# Side-chain changes in a minibinder against a DUF1540 domain-containing protein

The target was a DUF1540 domain-containing protein from Nocardia ignorata.

Target sequence: MAGLVFKCTVSDCSYNHDGCHAYAINVADNNGSADCGTFIPLSIKGGLDTVTSMVGACQRADCLHNRHLECAASDTHVGPGEGEHTARCLTYSAR

Starting binder sequence: SFIEFIRLILRVAKRIDKKSGSYQILLAHFKKGASEETLAFQVVILSLRYPKKFKRKKKEVEKEN

Predicted complex (target, then binder):
Amino acid sequence: MAGLVFKCTVSDCSYNHDGCHAYAINVADNNGSADCGTFIPLSIKGGLDTVTSMVGACQRADCLHNRHLECAASDTHVGPGEGEHTARCLTYSAR
Amino acid sequence: SFIEFIRLILRVAKRIDKKSGSYQILLAHFKKGASEETLAFQVVILSLRYPKKFKRKKKEVEKEN
């Protein structure tokens, strides 16, 4: 199964409660960074408890794993980004 | 413009259920200045979760503008 969000260490994300429960995430281009655009730092619980997220779209077309704006990596890992309240795809690998 | 379209979507989502997590999430993305690509992705996700009801209301509000 491609694009599965295997692990997310962004603890202040509303979707992260024992893993990412967003229906899907997008990976956005942020000045060379591959950011998780779905990240939301709200205090409320987001997503569905029965859902395991996957990358639904990836704007980093220069990533080795990007196939037609989708992610072909088997497992992805999301972690803290460079700035406050940011998250990034740690699986991103520039060609 | 796409931003004006998102404002319309937010108005529709509020009319459907202003306390819903979907409305609150889309509003949060909009307020934080998310890119147009991110906003488009989030609108698609809302459509997948509430396809018939949300889509019909969006169209009705769009016509009022």
């Amino acid at each position: 199964m491609a694009g599965l969000v295997f692990k997310c260490t962004v603890s202040d994300c509303s979707y992260n409660h024992d893993g990412c429960h967003a229906y899907a995430i997008n990976v956005a281009d942020n000045n060379g960074s591959a950011d998780c655009g779905t990240f939301i730092p709200l205090s409320i619980k987001g997503g569905l408890d029965t859902v395991t997220s996957m990358v639904g779209a990836c704007q980093r077309a220069d990533c080795l794993h990007n196939r037609h704006l989708e992610c072909a990596a088997s497992d992805t890992h999301v972690g803290p980004g460079e700035g406050e309240h940011t998250a990034r795809c740690l699986t991103y690998s520039a060609r | 413009s796409f931003i004006e379209f998102i404002r319309l979507i937010l108005r529709v989502a509020k009319r459907i259920d202003k306390k819903s997590g979907s409305y609150q999430i889309l509003l949060a993305h909009f307020k934080k200045g998310a890119s147009e690509e991110t906003l488009a992705f989030q609108v698609v996700i809302l459509s997948l979760r509430y396809p018939k009801k949300f889509k019909r209301k969006k169209k009705e509000v769009e016509k009022e503008n």

All structures and outcomes described here were predicted by computation, and none was measured.

1. Q42W appeared, in the prediction, to impair binding relative to the template (the best design so far, here the starting one). Gln42, on the binder's third helix, had formed a hydrogen bond with target Thr38, and with tryptophan there the complex could not be placed with confidence. The rigid indole may have been too large to replace a flexible amide. The change was dropped.

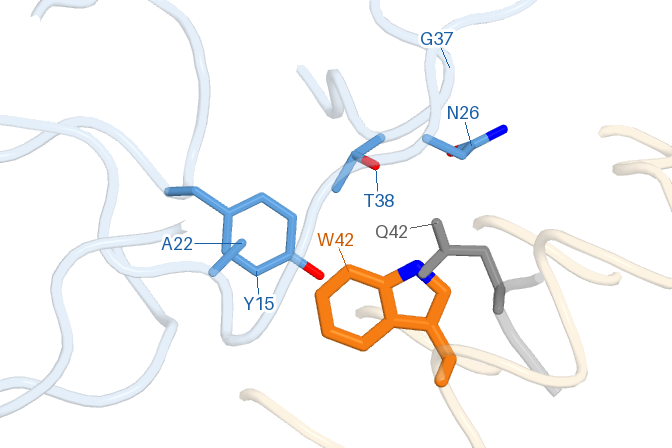
Q42W near target Tyr15, Asn26 and Thr38, with the old side chain in gray, the new one in orange and target residues in blue. Throughout, dashed lines are the polar contacts of just the one model drawn; the text follows the consensus of the predictions, so the two can differ.

2. The Q42I variant, set against the template, was a weaker predicted binder. Isoleucine has no polar group to offer target Thr38, and again no reliable binding mode emerged. Since a large and a modest hydrophobic residue both fared poorly, the loss of the amide seemed a better explanation than size alone. Gln42 stayed.

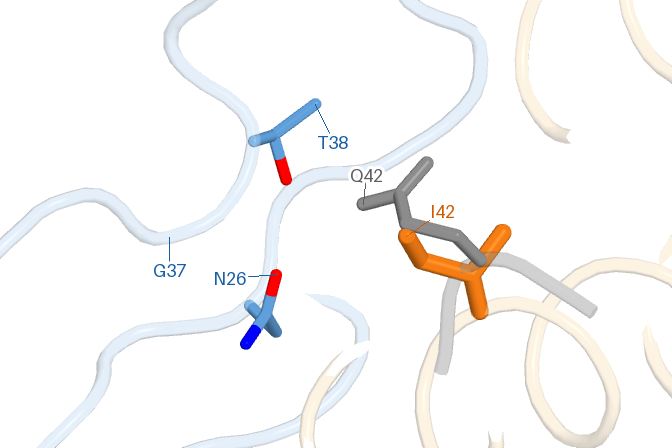
Q42I beside target Asn26, Gly37 and Thr38.

3. Under E37K, the computed affinity moved downward. Glu37, early in the binder's third helix, had rested against target Gln59, whereas the lysine variant had no dependable placement. Gln59 is neutral, so that contact did not readily explain why reversing the charge should matter. A long cationic side chain may simply have suited the site less well, and it was not kept.

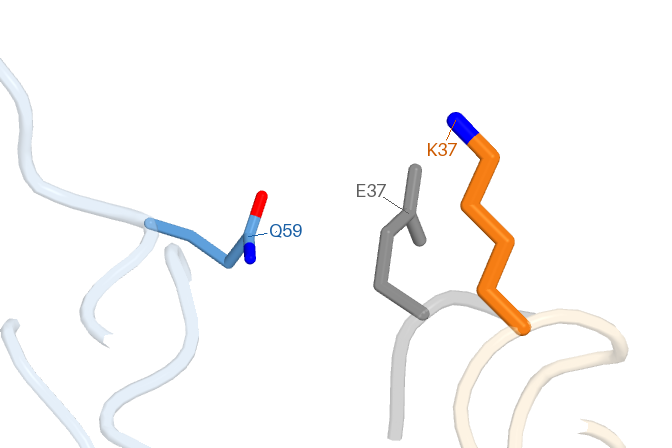
E37K beside target Gln59, with the variant laid onto the earlier design's pose.

4. It would seem that A28V left the predicted affinity lower. Ala28, on the binder's second helix, had packed against target Leu42, and with valine the docking became uncertain. Valine is more hydrophobic, but it branches close to the backbone and is less favorable in a helix. The snug fit of a methyl group probably mattered more than extra nonpolar surface, and alanine was retained.

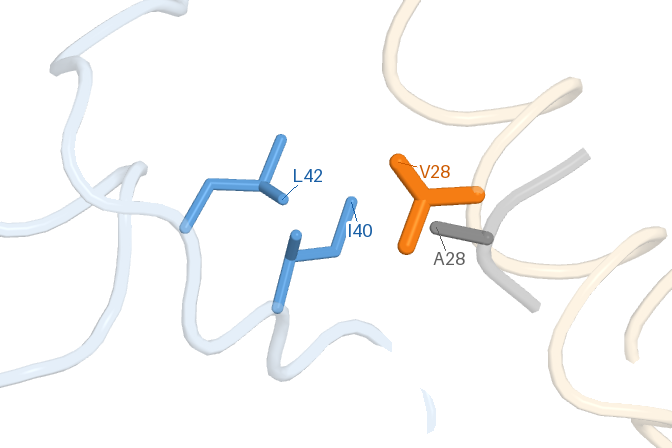
A28V beside target Ile40 and Leu42.

5. H29Q weakened predicted binding. The imidazole of His29, on the binder's second helix, had lain against target Thr38 and Ile40, and the glutamine variant yielded no trustworthy complex. Glutamine preserves hydrogen-bonding ability but lacks a ring, which suggested that the compact, flat shape of histidine contributed. The template was unchanged.

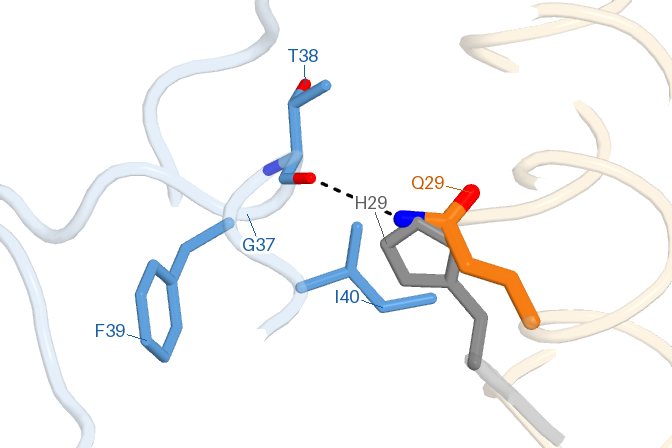
H29Q beside the target segment from Gly37 to Ile40.

6. T38N and L48V together appeared to impair modelled binding. On the binder's third helix, Thr38 had hydrogen-bonded to target Asn26 and touched Gly37, while binder Leu48 had packed on target Tyr23. The variant could not be positioned reliably. Asparagine would alter the hydrogen-bond geometry and valine would shorten the reach toward the aromatic ring, but their effects could not be separated. Both were discarded.

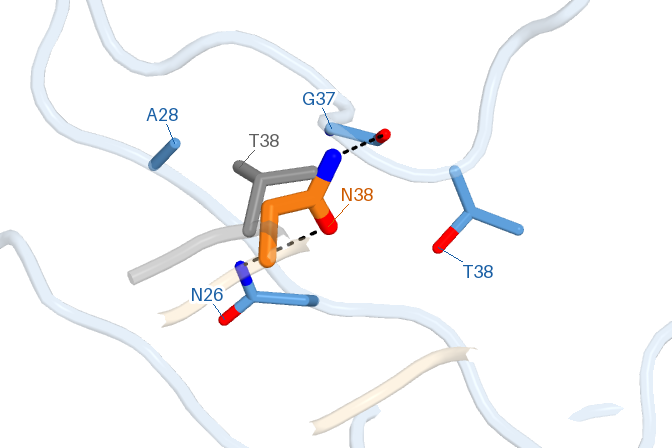
T38N near target Asn26, Gly37 and Thr38.

7. The variant with I45S and R49I, both on the third helix, was a stronger predicted binder than the template. Binder Ile45 had packed on target Tyr23, whereas serine only grazed Tyr23 and target Leu48. Ile49 took over the arginine's contact with that leucine, a natural nonpolar pairing. Elsewhere, binder Ile25 gained contacts with target Ser14 and Gly46, and binder Ala28 with target Ile40. Binder Glu37 left target Gln59, and binder Thr38 lost its contacts with target Asn26 and Gly37. The smaller serine may have let the second helix settle closer, although neither change was tested alone. This variant became the template.

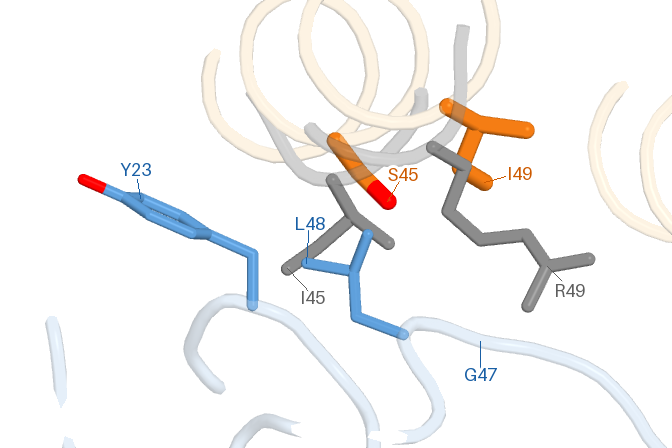
I45S and R49I near target Tyr23, Gly47 and Leu48, with the old binder laid onto the new pose.

8. Under Q24M with S45L, the predicted affinity fell sharply. Gln24, on the binder's second helix, had contacted target Ile44, and Ser45 had lightly brushed target Tyr23 and Leu48. Although both replacements offered hydrophobic surface to hydrophobic neighbors, no convincing complex formed. Leucine may have crowded the space around the serine, but the methionine could equally have been responsible. Neither was adopted.

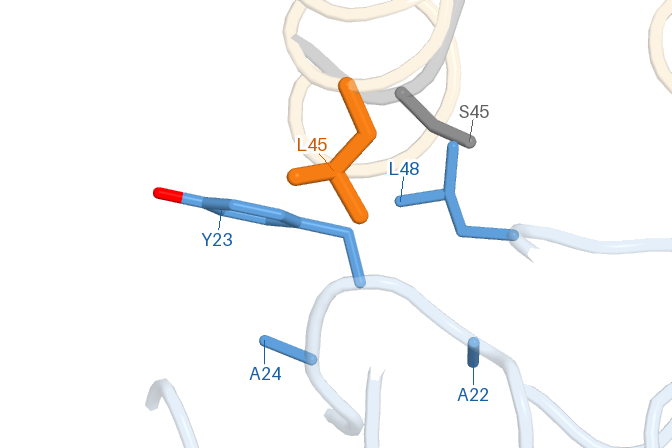
S45L near target Tyr23, Ala24 and Leu48, with the variant laid onto the earlier design's pose.

9. K32I seemed to leave the computed affinity lower. Lys32, on the binder's second helix, had hydrogen-bonded to the backbone of target Gly37 and Phe39, and the isoleucine variant had no well-defined placement. Backbone carbonyls in a loop make good partners for a lysine's terminal amino group, and isoleucine has neither the reach nor the donor. Lysine was kept.

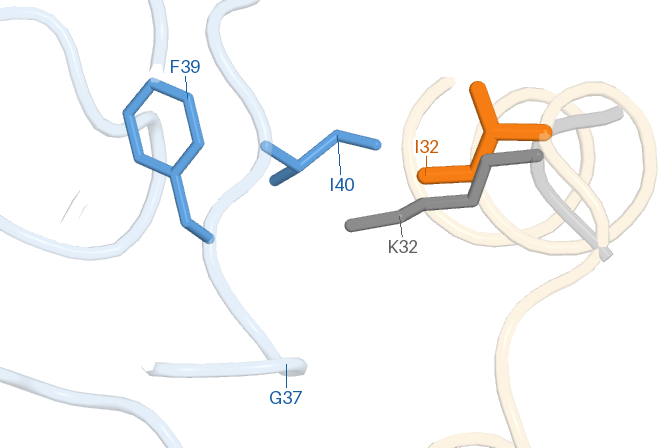
K32I near target Gly37, Phe39 and Ile40.

10. H29F greatly weakened predicted binding. In this template, binder His29 hydrogen-bonded to target Tyr15 in addition to packing on Thr38 and Ile40. With phenylalanine, the model could not settle on a complex. Glutamine had offered polarity without a ring and phenylalanine offered a larger ring without polarity, so the site appeared to need both properties together. Histidine remained.

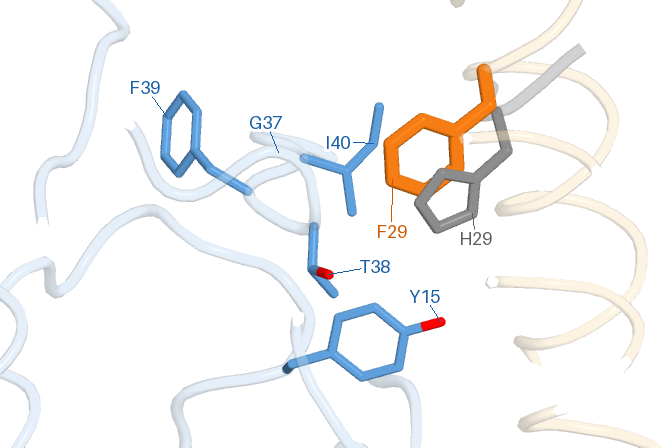
H29F among target Tyr15, Thr38 and Ile40.

11. F30Y appeared to improve predicted binding greatly. Neither phenylalanine nor tyrosine at this position on the second helix made a steady contact with the target. Binder Gln24 even lost its packing on target Ile44, and binder Lys32 its hydrogen bond to the backbone of target Phe39. The contacts therefore did not explain the gain. The added hydroxyl may have acted on the binder's own fold or made an exposed ring more compatible with water. Tyr30 was carried into the new template.

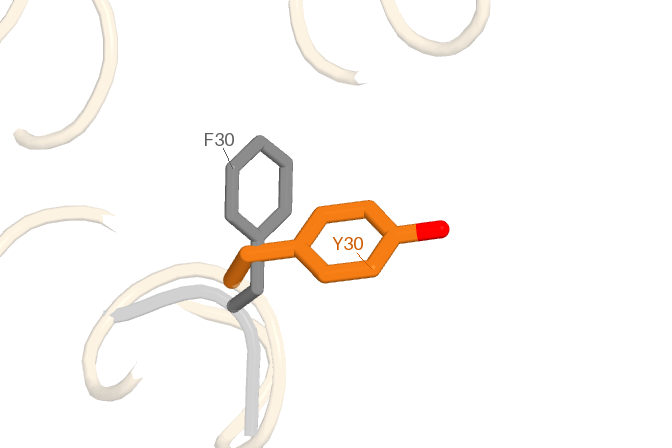
F30Y, with no target residue close enough to be drawn.

12. The E37N variant, set against the template, was a stronger binder in the prediction. Binder Glu37 by now lay against target Asn26, and asparagine preserved that contact, while binder Thr38 gained packing against the target's own Thr38. A shorter, neutral side chain may have allowed this end of the third helix to approach more closely, in keeping with the poor showing of the long lysine earlier. This variant became the template.

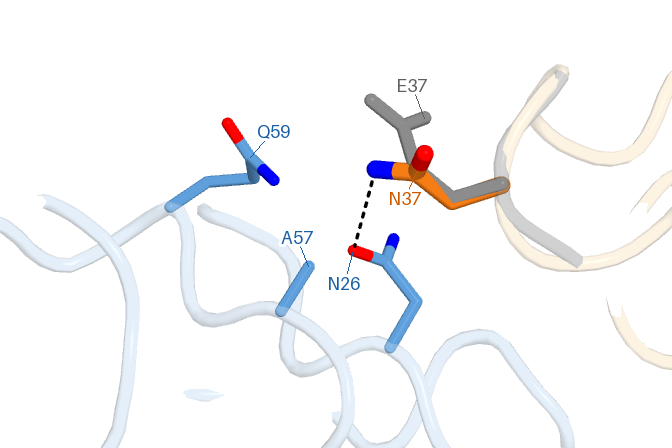
E37N near target Asn26, Ala57 and Gln59.

13. Under Q24V, the modelled affinity dropped steeply. Binder Gln24 had only skimmed target Leu42 and Ile44, yet its replacement left the docking unresolved. So faint a contact hardly accounted for the size of the loss. Valine may have disturbed the second helix or removed useful polarity at the rim of the interface. The change was rejected.

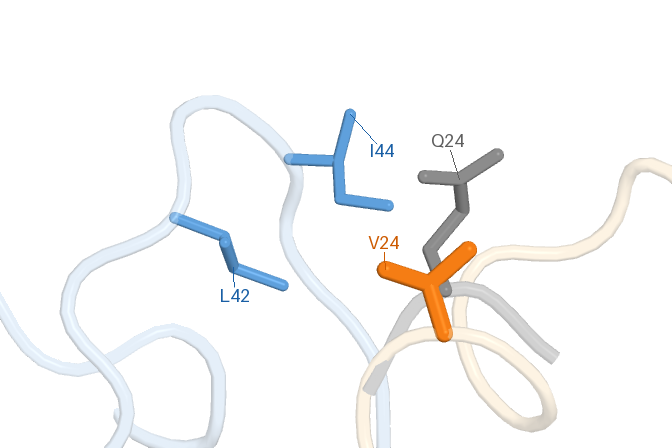
Q24V near target Leu42 and Ile44.

14. N37E with I49R seemed to leave the predicted affinity about where it was. Both changes restored starting residues. Binder Glu37 still rested on target Asn26, Arg49 made only glancing contact with target Leu48 where isoleucine had packed against it, and the packing between the two chains' Thr38 residues was lost. The result tempered the case for Asn37 and Ile49, since the pair could be given up at little apparent cost, although opposing effects might have cancelled. The template kept both.

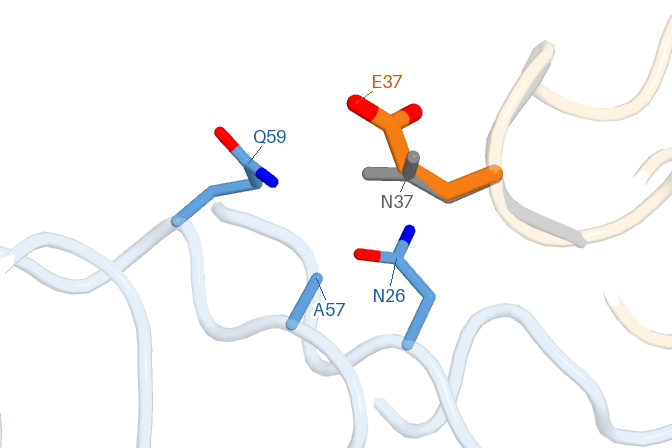
N37E near target Asn26, Ala57 and Gln59.

15. L8K with I49R weakened computed binding. Position 8, on the binder's first helix, had no lasting target contact as either leucine or lysine. Arg49 again gave up most of the isoleucine's packing on target Leu48. Because the same arginine had been tolerated in the previous variant, suspicion fell partly on Lys8, which may have unsettled the binder's fold, but neither change was isolated. Both were dropped.

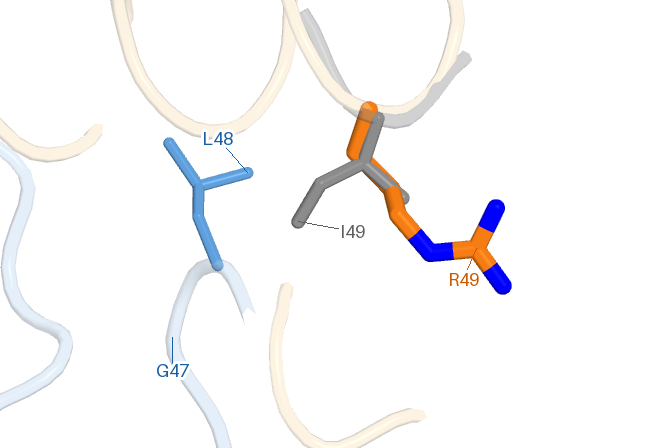
I49R beside target Gly47 and Leu48.

16. S45M appeared to impair predicted binding severely. Binder Ser45 had been sitting against target Leu48, whereas methionine found no steady partner and the binder shifted on the target. Binder Val43 and Phe54 now met target Tyr23, and binder Arg56 reached target Met1. In exchange, binder Ser35 lost its hydrogen bond to target Asn26, binder Asn37 its packing on the same residue, and binder Thr38 its packing on target Thr38. The long side chain probably could not fit the earlier arrangement, although the starting design had accommodated isoleucine there. Serine stayed.

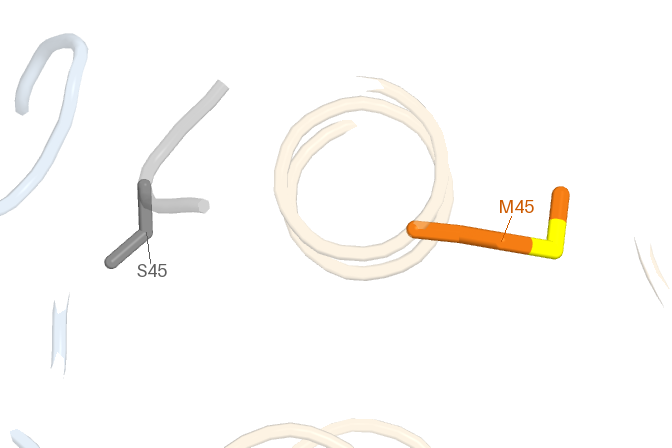
S45M, with the old binder laid onto the new pose and no target residue close enough to be drawn.

17. The variant with N37T and F41L was a much weaker predicted binder than the template. Threonine maintained the contact with target Asn26. Phe41, on the binder's third helix, had spanned target Tyr23, Ala24, Ile25 and Gly56, but leucine reached only Tyr23 and Ala24. Binder Ser35 lost its hydrogen bond to target Asn26. Binder Thr38 traded its packing on target Thr38 for a hydrogen bond to the Gly37 backbone, and binder Gln24 regained target Ile44. Losing the broad aromatic face was a plausible cause, though the threonine could not be excluded. Neither change was retained.

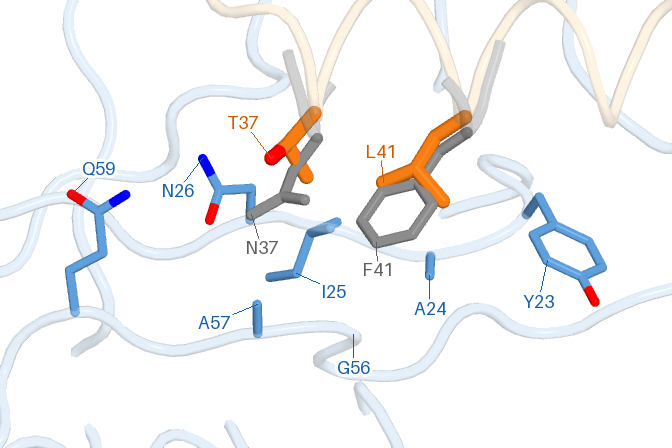
N37T and F41L near target Tyr23, Ala24, Ile25, Asn26 and Gly56.

18. Under H29I, the expected affinity moved far downward. Binder His29 had bonded to target Tyr15 and packed on Thr38 and Ile40, and no credible complex was obtained with isoleucine. This branched, nonpolar residue has neither a ring nor a polar atom, so the result agreed with the reading drawn from glutamine and phenylalanine. The template stood.

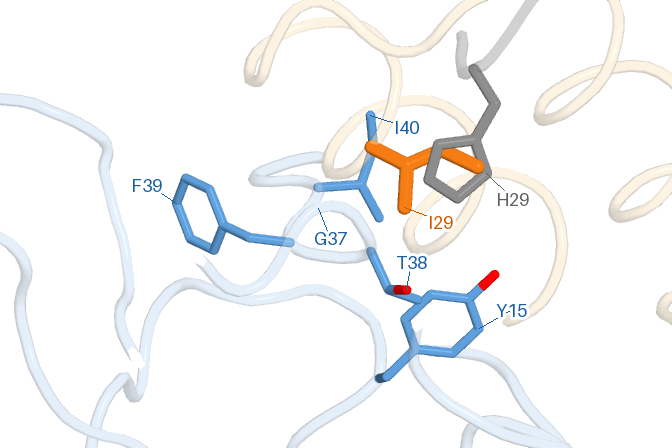
H29I near target Tyr15, Thr38 and Ile40, with the variant laid onto the earlier design's pose.

19. It would seem that S45P left the predicted affinity much lower. Binder Ser45 had touched target Leu48, whereas the proline variant could not be docked with any certainty. Proline is compact but lacks a backbone amide hydrogen, and it probably distorted the third helix between the contacts made by binder Phe41 and Leu48. It was not adopted.

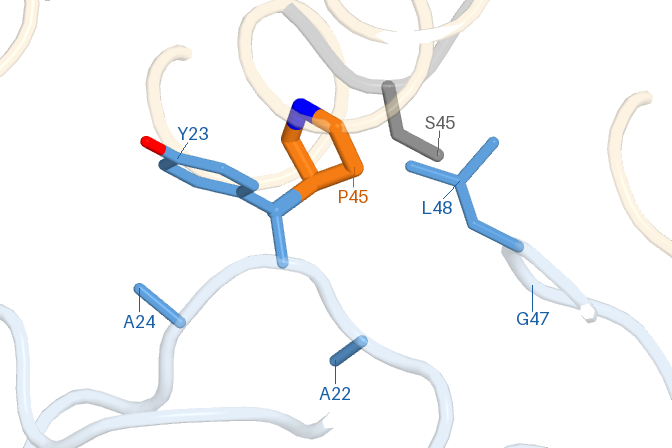
S45P near target Tyr23, Gly47 and Leu48.

The best design overall came from variant 12 and carried F30Y, E37N, I45S and R49I. It was predicted to bind far better than the starting design, with a confidently modelled interface.

Final binder sequence: SFIEFIRLILRVAKRIDKKSGSYQILLAHYKKGASENTLAFQVVSLSLIYPKKFKRKKKEVEKEN

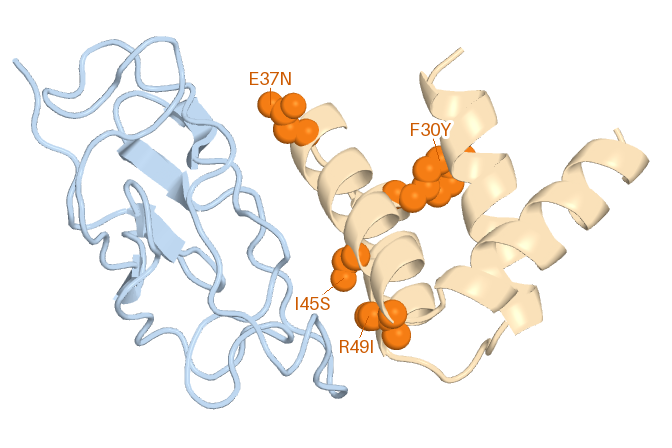
The whole final complex, with the target in pale blue, the binder in pale orange and the side chains that differ from the start as orange spheres.

The predictions favored a binder that laid its second and third helices across the target's loops. On the second helix, Ile25 covered target Ser14, Tyr15 and Gly46, and a small residue, Ala28, fitted against target Ile40 and Leu42. Position 29 called for histidine's polar ring, which bonded to target Tyr15 and packed on Thr38 and Ile40. Position 32 suited a long donor, and in the final model Lys32 was again bonded to the backbone of target Phe39. Gln24 was best left in place and Tyr30 was strongly favored, both for reasons the contacts did not reveal.

Around the start of the third helix, the preferred side chains were polar. Binder Ser35 and Asn37 met target Asn26, while binder Thr38 and Gln42 hydrogen-bonded in the final model to target Thr38 and Tyr15, respectively. The nonpolar patch formed by target Tyr23, Ala24, Ile25 and Leu48 was covered by the binder's aromatic Phe41 and aliphatic Val44, Leu48 and Ile49, with a small serine at position 45 among them. The evidence for Phe41 and Leu48 came from paired changes, and the preferences for Asn37 and Ile49 were less secure.

The predictions disfavored valine at binder positions 24 and 28, every tested replacement of His29, lysine at 37, and methionine or proline at 45. They also went against exchanging the hydrogen-bonding side chains at 32 and 42 for hydrophobic ones.